Engineer: The target is a glutaredoxin from Actinomycetota, possibly a single domain of the protein, and the binder is an antibody Fv.

Target sequence: MANPADLKKEPLVQIYSRQNCHLCQEAEGIVREVIKDLAFRLEIIYIDGDQELERLYGEEVPVTLINGAKHDYFRVDKKRFSEAILRQHQ

Starting design: VH: EVQLVQSGAEVKKPGSSVKVSCKASGGTARIPAISWVRQAPGQGLEWMGAIYTVIDMINYAQKFQGRVTITADESTSTAYMELSSLRSEDTAVYYCARMRLYSAKDAYWGQGTLVTVSS VL: NFMLTQPHSVSESPGKTVTISCTRSSGSIGSDYVQWYQQRPGSAPTTVIYEDSKRPSGVPDRFSGSIDSSSNSASLTISGLKTEDEADYYCQSVDFSLIELIFGGGTKLTVL

Where does the antibody sit?

Analyst: On a mostly helical surface. The heavy chain, HC, covers target Glu33 to Ala39, the light chain, LC, meets Lys8 and Lys9, and both reach His89. Antibody residues carry a chain label, target residues have none, and numbering is sequential along each chain. Every structure and outcome here is computed rather than measured.

Engineer: Is binding preserved in the candidate HC Pro32Arg/LC Phe96Tyr?

Analyst: Preserved and improved, by prediction, so it becomes the incumbent. In CDR-L3, LC Phe96 rests against His89; tyrosine keeps that contact, reaches Leu86 and makes a backbone hydrogen bond to Gln90. In CDR-H1, proline's packing against Lys36 gives way to a positive charge beside that lysine, normally an unfavorable pairing. Elsewhere, HC Arg100 gains a hydrogen bond to the Lys36 backbone, while some packing around Asp37 and the bond from HC Tyr102 to His89 disappear. This comparison alone cannot divide the credit.

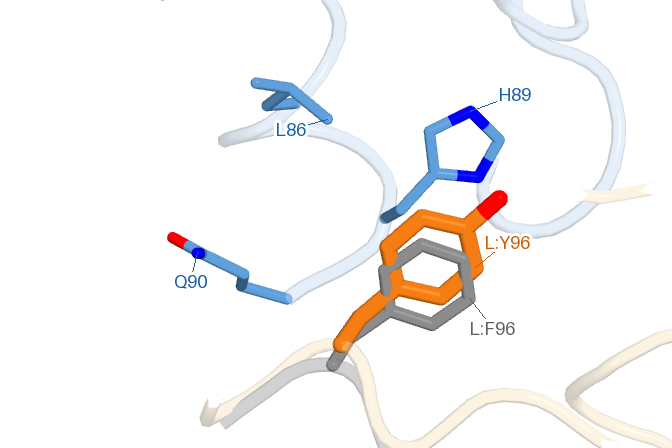
LC Phe96Tyr, with the old side chain gray, the new one orange, and target Leu86, His89 and Gln90 blue. Here and below, any dashes link polar atoms that lie close in one sampled model; some don't hold up in repeat predictions, and the text doesn't count them.

Engineer: With LC Tyr96Phe, does the binder become less sticky?

Analyst: Yes, it is predicted to be less sticky, so tyrosine stays. Phenylalanine retains the His89 and Gln90 contacts but misses Leu86, and HC Arg100 loses its bond to Lys36. This isolates a benefit of tyrosine in this background, plausibly its reach toward Leu86.

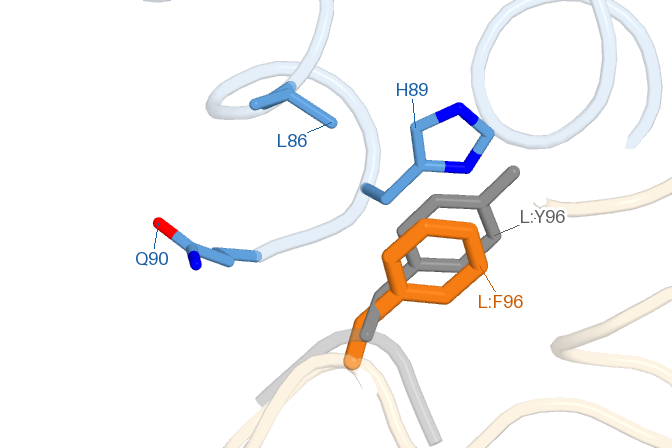
LC Tyr96Phe beside target Leu86, His89 and Gln90.

Engineer: Claim: LC Ser31Thr binds better than the incumbent. Agree or disagree?

Analyst: Disagree; predicted binding is about equal, and serine stays. This CDR-L1 serine only grazes Lys8 and Lys9. Threonine, with its extra methyl, settles against Lys8, but the salt bridge from LC Asp32 to that lysine disappears. The two effects may cancel.

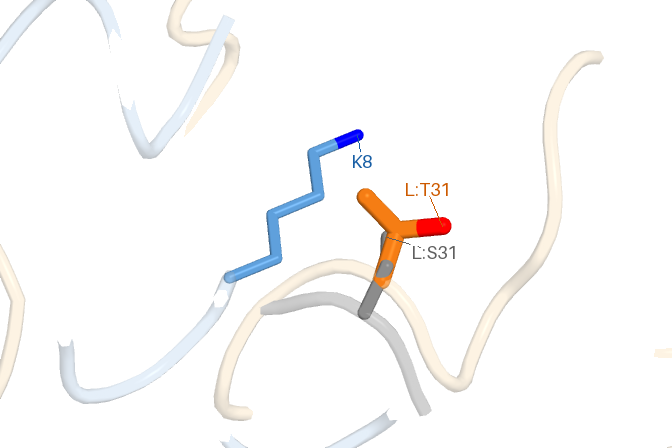
LC Ser31Thr next to target Lys8.

Engineer: Does binding survive HC Leu101Thr?

Analyst: It is predicted to fall sharply, so leucine remains. This CDR-H3 leucine lightly touches Asp37, Leu38 and Leu86. The threonine candidate cannot be placed reliably, leaving no new contacts to explain the loss. A shorter, polar, beta-branched side chain might disturb the loop or suit those target leucines poorly.

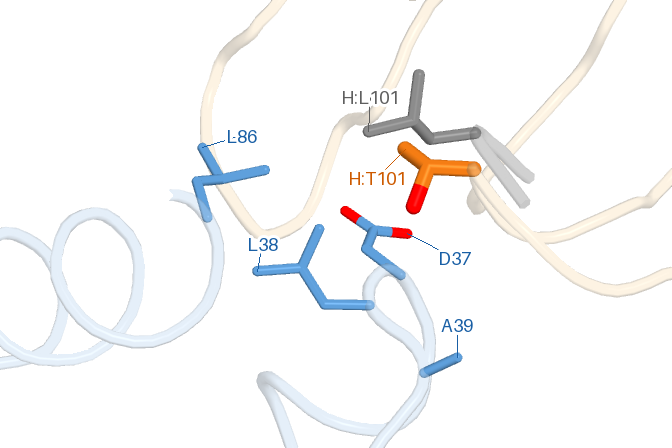
HC Leu101Thr with target Asp37, Leu38, Ala39 and Leu86.

Engineer: Does HC Leu101Tyr make the binder less sticky?

Analyst: Yes, far less sticky in the prediction, and it is dropped. Tyrosine lies against Leu38 and His89 and hydrogen-bonds to His89 and the Ala39 backbone. However, LC Tyr96 loses Leu86 and Gln90, and LC Asp32 loses its bridge to Lys8. The bulky ring may gain its contacts at the light chain's expense.

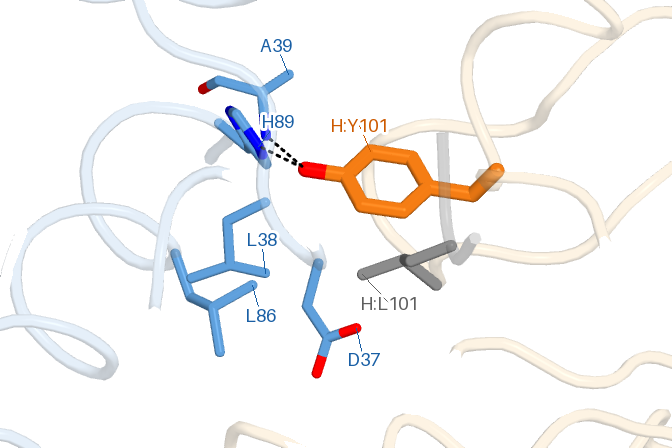
HC Leu101Tyr among target Asp37, Leu38, Ala39, Leu86 and His89.

Engineer: Suppose I claim LC Asp52Asn is a better binder than the incumbent. Do you agree?

Analyst: I disagree; it is expected to bind far worse, so aspartate stays. In CDR-L2, LC Asp52 forms a salt bridge with Lys9. Asparagine is similar in size but neutral, which suggests the charge matters, although this candidate yields no trustworthy structure to confirm it.

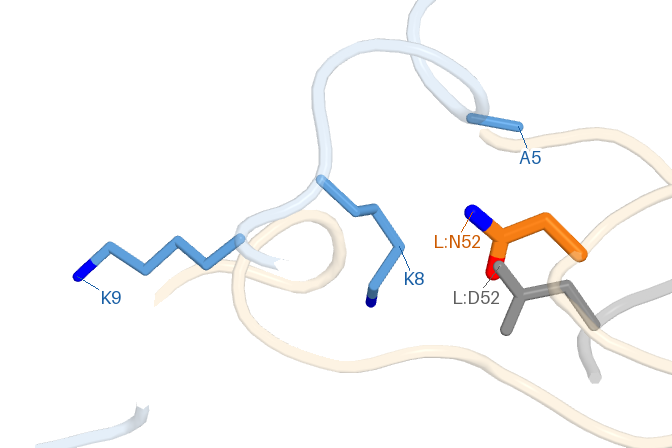
LC Asp52Asn with target Ala5, Lys8 and Lys9.

Engineer: Is binding preserved with LC Ser31Asn?

Analyst: Yes, essentially preserved in the model, and the incumbent stands. Asparagine, like serine, just brushes Lys8 and Lys9. The bridge between LC Asp32 and Lys8 again vanishes without evident cost, so it appears dispensable.

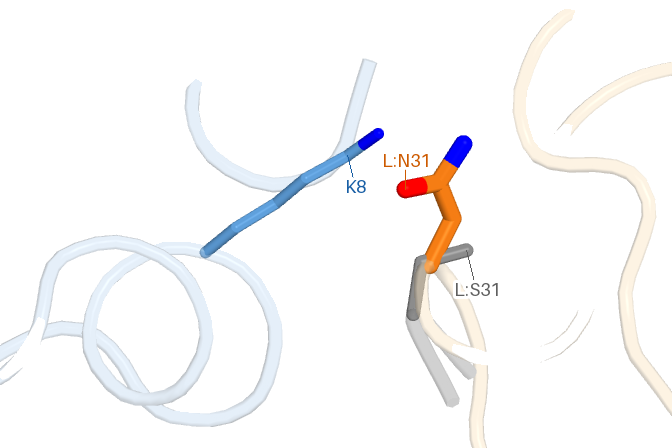
LC Ser31Asn next to target Lys8.

Engineer: Would LC Tyr96Arg loosen the binder's hold?

Analyst: Yes, the predicted hold is weaker, and tyrosine is kept. Arginine hydrogen-bonds to the side chain and backbone of His89 and lies along His89 and Gln90, but gives up Leu86. The heavy chain gains contacts with Asp37, while HC Tyr102 leaves Leu38 and Ala39 and HC Arg100 loses its bond to Lys36. The added polar contacts apparently fail to repay the lost hydrophobic packing.

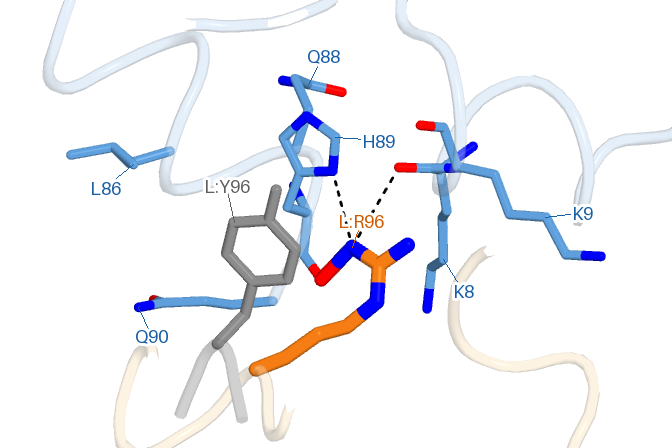
LC Tyr96Arg with target residues including Leu86, His89 and Gln90.

Engineer: Claim: HC Arg32Phe outbinds the incumbent. Agree or disagree?

Analyst: Agree, it is predicted to bind better and becomes the incumbent. Phenylalanine packs against Lys36, where arginine brings a like charge. Relief of that repulsion probably helps, and a ring suits lysine's long hydrocarbon stem. HC Arg30 gains a salt bridge to Glu33, though it also approaches Lys36, and the HC Ala33 backbone bonds to Asp37. The improvement comes despite losing the Lys8 bridge and the hydrogen bonds to Lys36 and Gln90.

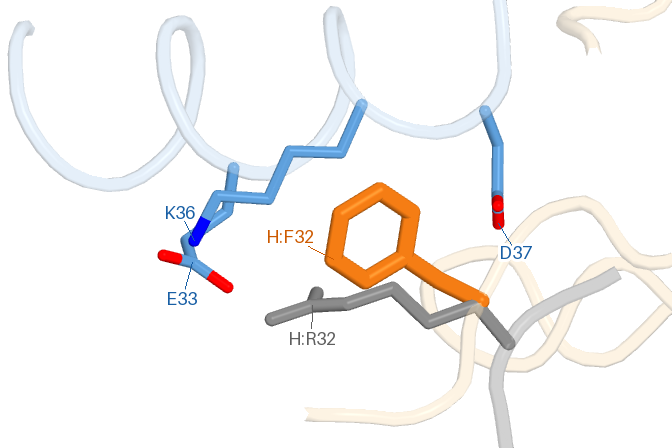
HC Arg32Phe beside target Glu33, Lys36 and Asp37.

Engineer: Does binding hold up with HC Tyr102Gly?

Analyst: It holds and improves in the prediction, making this the incumbent. The CDR-H3 tyrosine presses on Leu38, Leu86 and His89, whereas glycine merely skims Ala39. The contacts do not explain the gain. Less bulk or more backbone freedom might let the loop settle better.

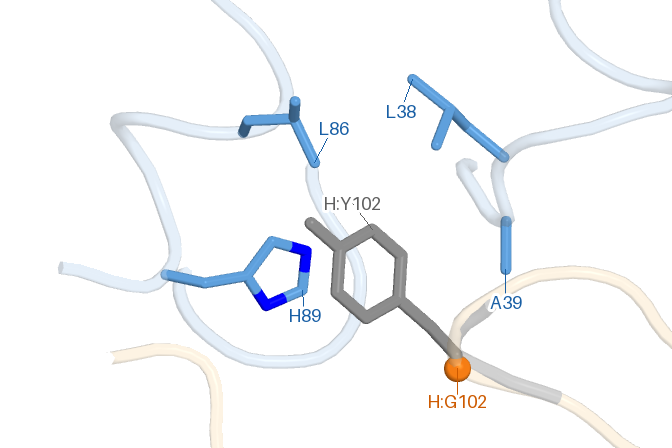
HC Tyr102Gly with target Leu38, Ala39, Leu86 and His89.

Engineer: With LC Asp32Asn/LC Tyr96Val, is the binder less sticky?

Analyst: Yes, less sticky as modelled, and neither change is kept. At LC position 32, both residues make only glancing contact with Lys9. In the incumbent, LC Tyr96 lies against His89 and again has its backbone bond to Gln90; valine loses both and simply rests on Gln90. That makes valine the likelier cause, though it is not isolated.

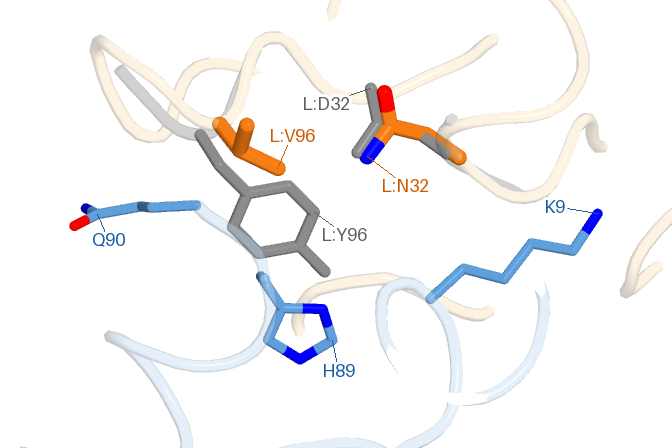
LC Asp32Asn/LC Tyr96Val with target Lys9, His89 and Gln90.

Engineer: Would you agree that LC Asp32Ser binds better than the incumbent?

Analyst: No, computed binding is about equal, so aspartate remains. Either side chain scarcely reaches Lys9, and losing the backbone bond from LC Gly30 to Lys9 has no clear cost. This position seems not to need a charge.

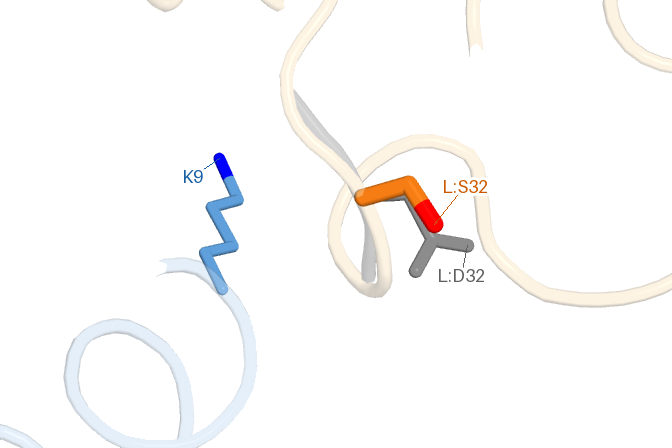
LC Asp32Ser near target Lys9.

Engineer: Is binding maintained in HC Phe32Tyr/HC Arg100Thr?

Analyst: Yes, essentially maintained by prediction, and the incumbent is unchanged. Tyrosine covers Lys36 as phenylalanine does. Threonine keeps arginine's packing along Asp37, Leu38 and Ala39, and trades packing against Lys36 for a bond to its backbone. The light chain adds contacts with Lys8 and His89, without a net gain. Both changes look tolerated, although they could offset each other.

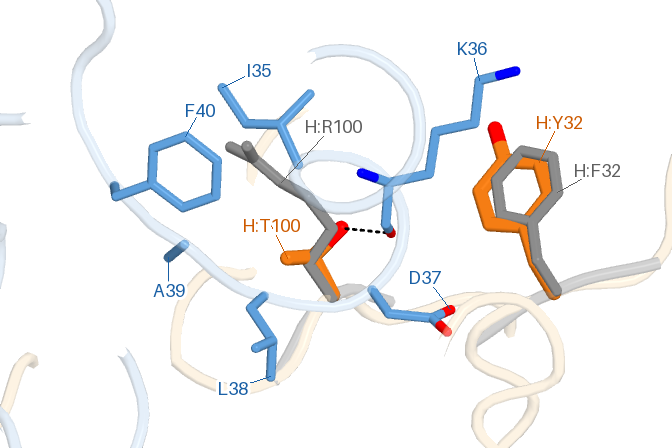
HC Phe32Tyr/HC Arg100Thr along target Ile35 to Phe40.

Engineer: Does LC Ser53Asn/LC Tyr96Phe reduce stickiness?

Analyst: No, it is predicted to be about equally sticky, and is not carried forward. Neither residue at LC position 53 contacts the target consistently. Phenylalanine matches tyrosine at His89 and Gln90. Elsewhere, contacts with Lys8 and Ile35 appear as some packing at Lys36 and Leu38 goes. The incumbent's tyrosine no longer packs against Leu86, which may explain why phenylalanine now shows no penalty, though the accompanying change could contribute.

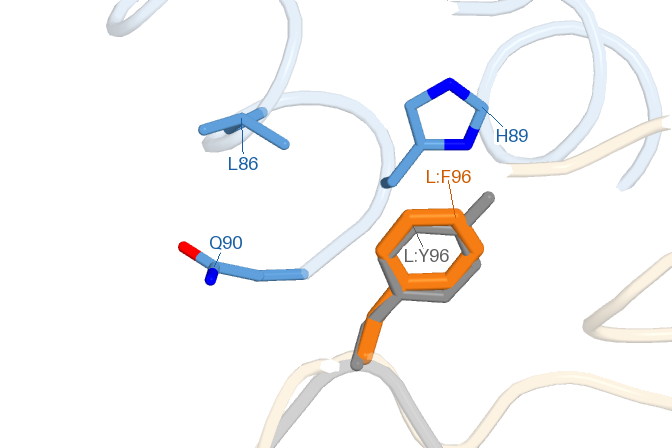
LC Tyr96Phe with target Leu86, His89 and Gln90.

Engineer: Claim: LC Asp52Trp/LC Tyr96Asn is a better binder than the incumbent. Agree or disagree?

Analyst: Disagree; it is expected to bind worse and is set aside. Tryptophan exchanges the Lys9 salt bridge for packing against Leu7 and Lys8, and the LC Gly30 backbone bond moves from Lys9 to Lys8. Asparagine touches His89 and Gln90 but lacks the backbone bond to Gln90. Heavy-chain contacts also shift. Losing the charge, the CDR-L3 ring or both could be responsible.

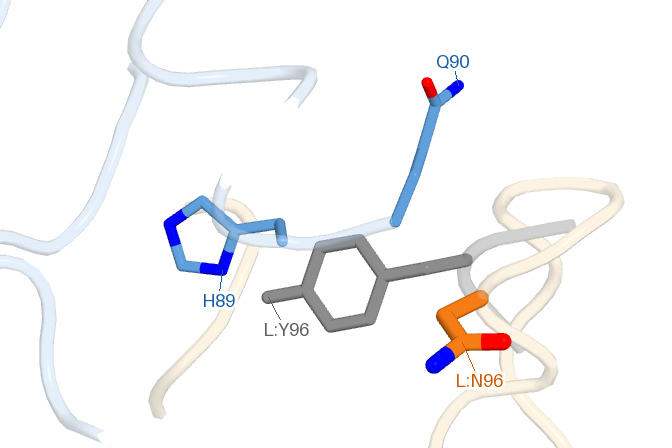
LC Tyr96Asn beside target His89 and Gln90.

Engineer: Which design comes out best overall?

Analyst: The one carrying HC Pro32Phe/HC Tyr102Gly/LC Phe96Tyr relative to the start. It is predicted to bind far better than the starting design, with a confidently modelled interface.

Final design: VH: EVQLVQSGAEVKKPGSSVKVSCKASGGTARIFAISWVRQAPGQGLEWMGAIYTVIDMINYAQKFQGRVTITADESTSTAYMELSSLRSEDTAVYYCARMRLGSAKDAYWGQGTLVTVSS VL: NFMLTQPHSVSESPGKTVTISCTRSSGSIGSDYVQWYQQRPGSAPTTVIYEDSKRPSGVPDRFSGSIDSSSNSASLTISGLKTEDEADYYCQSVDYSLIELIFGGGTKLTVL

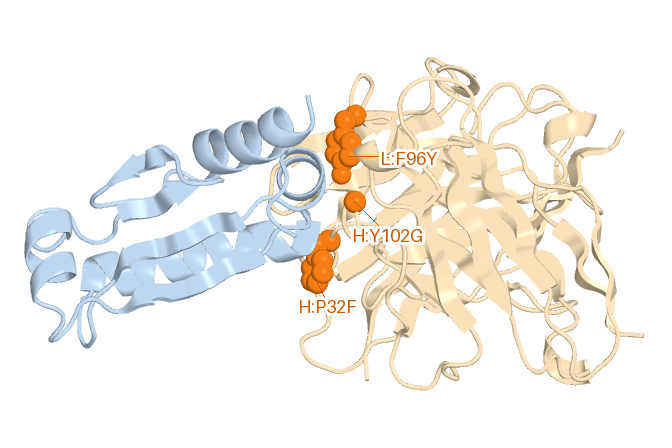
The whole final complex, with the target pale blue, the binder pale orange and side chains that differ from the start as orange spheres.

Engineer: What does this target want from a binder?

Analyst: The predictions favor a heavy chain that surrounds Asp37 with backbone hydrogen bonds, from HC Ala33, HC Thr53, HC Val54, HC Ile55 and HC Leu101, while HC Ile55, HC Arg100 and HC Leu101 cover Leu38. CDR-H2 is never varied, so its role rests on the structure alone.

Among side chains, they favor an aromatic ring at HC 32 against Lys36, leucine at HC 101, glycine over tyrosine at HC 102, aspartate at LC 52 facing Lys9, and a ring at LC 96 against His89, most dependably tyrosine. LC 31 and LC 32 tolerate small polar substitutes.

They disfavor arginine at HC 32, threonine or tyrosine at HC 101, removing the charge at LC 52, and replacing the ring at LC 96. Extra contacts alone are a poor guide to predicted binding, especially when the other chain loses its own.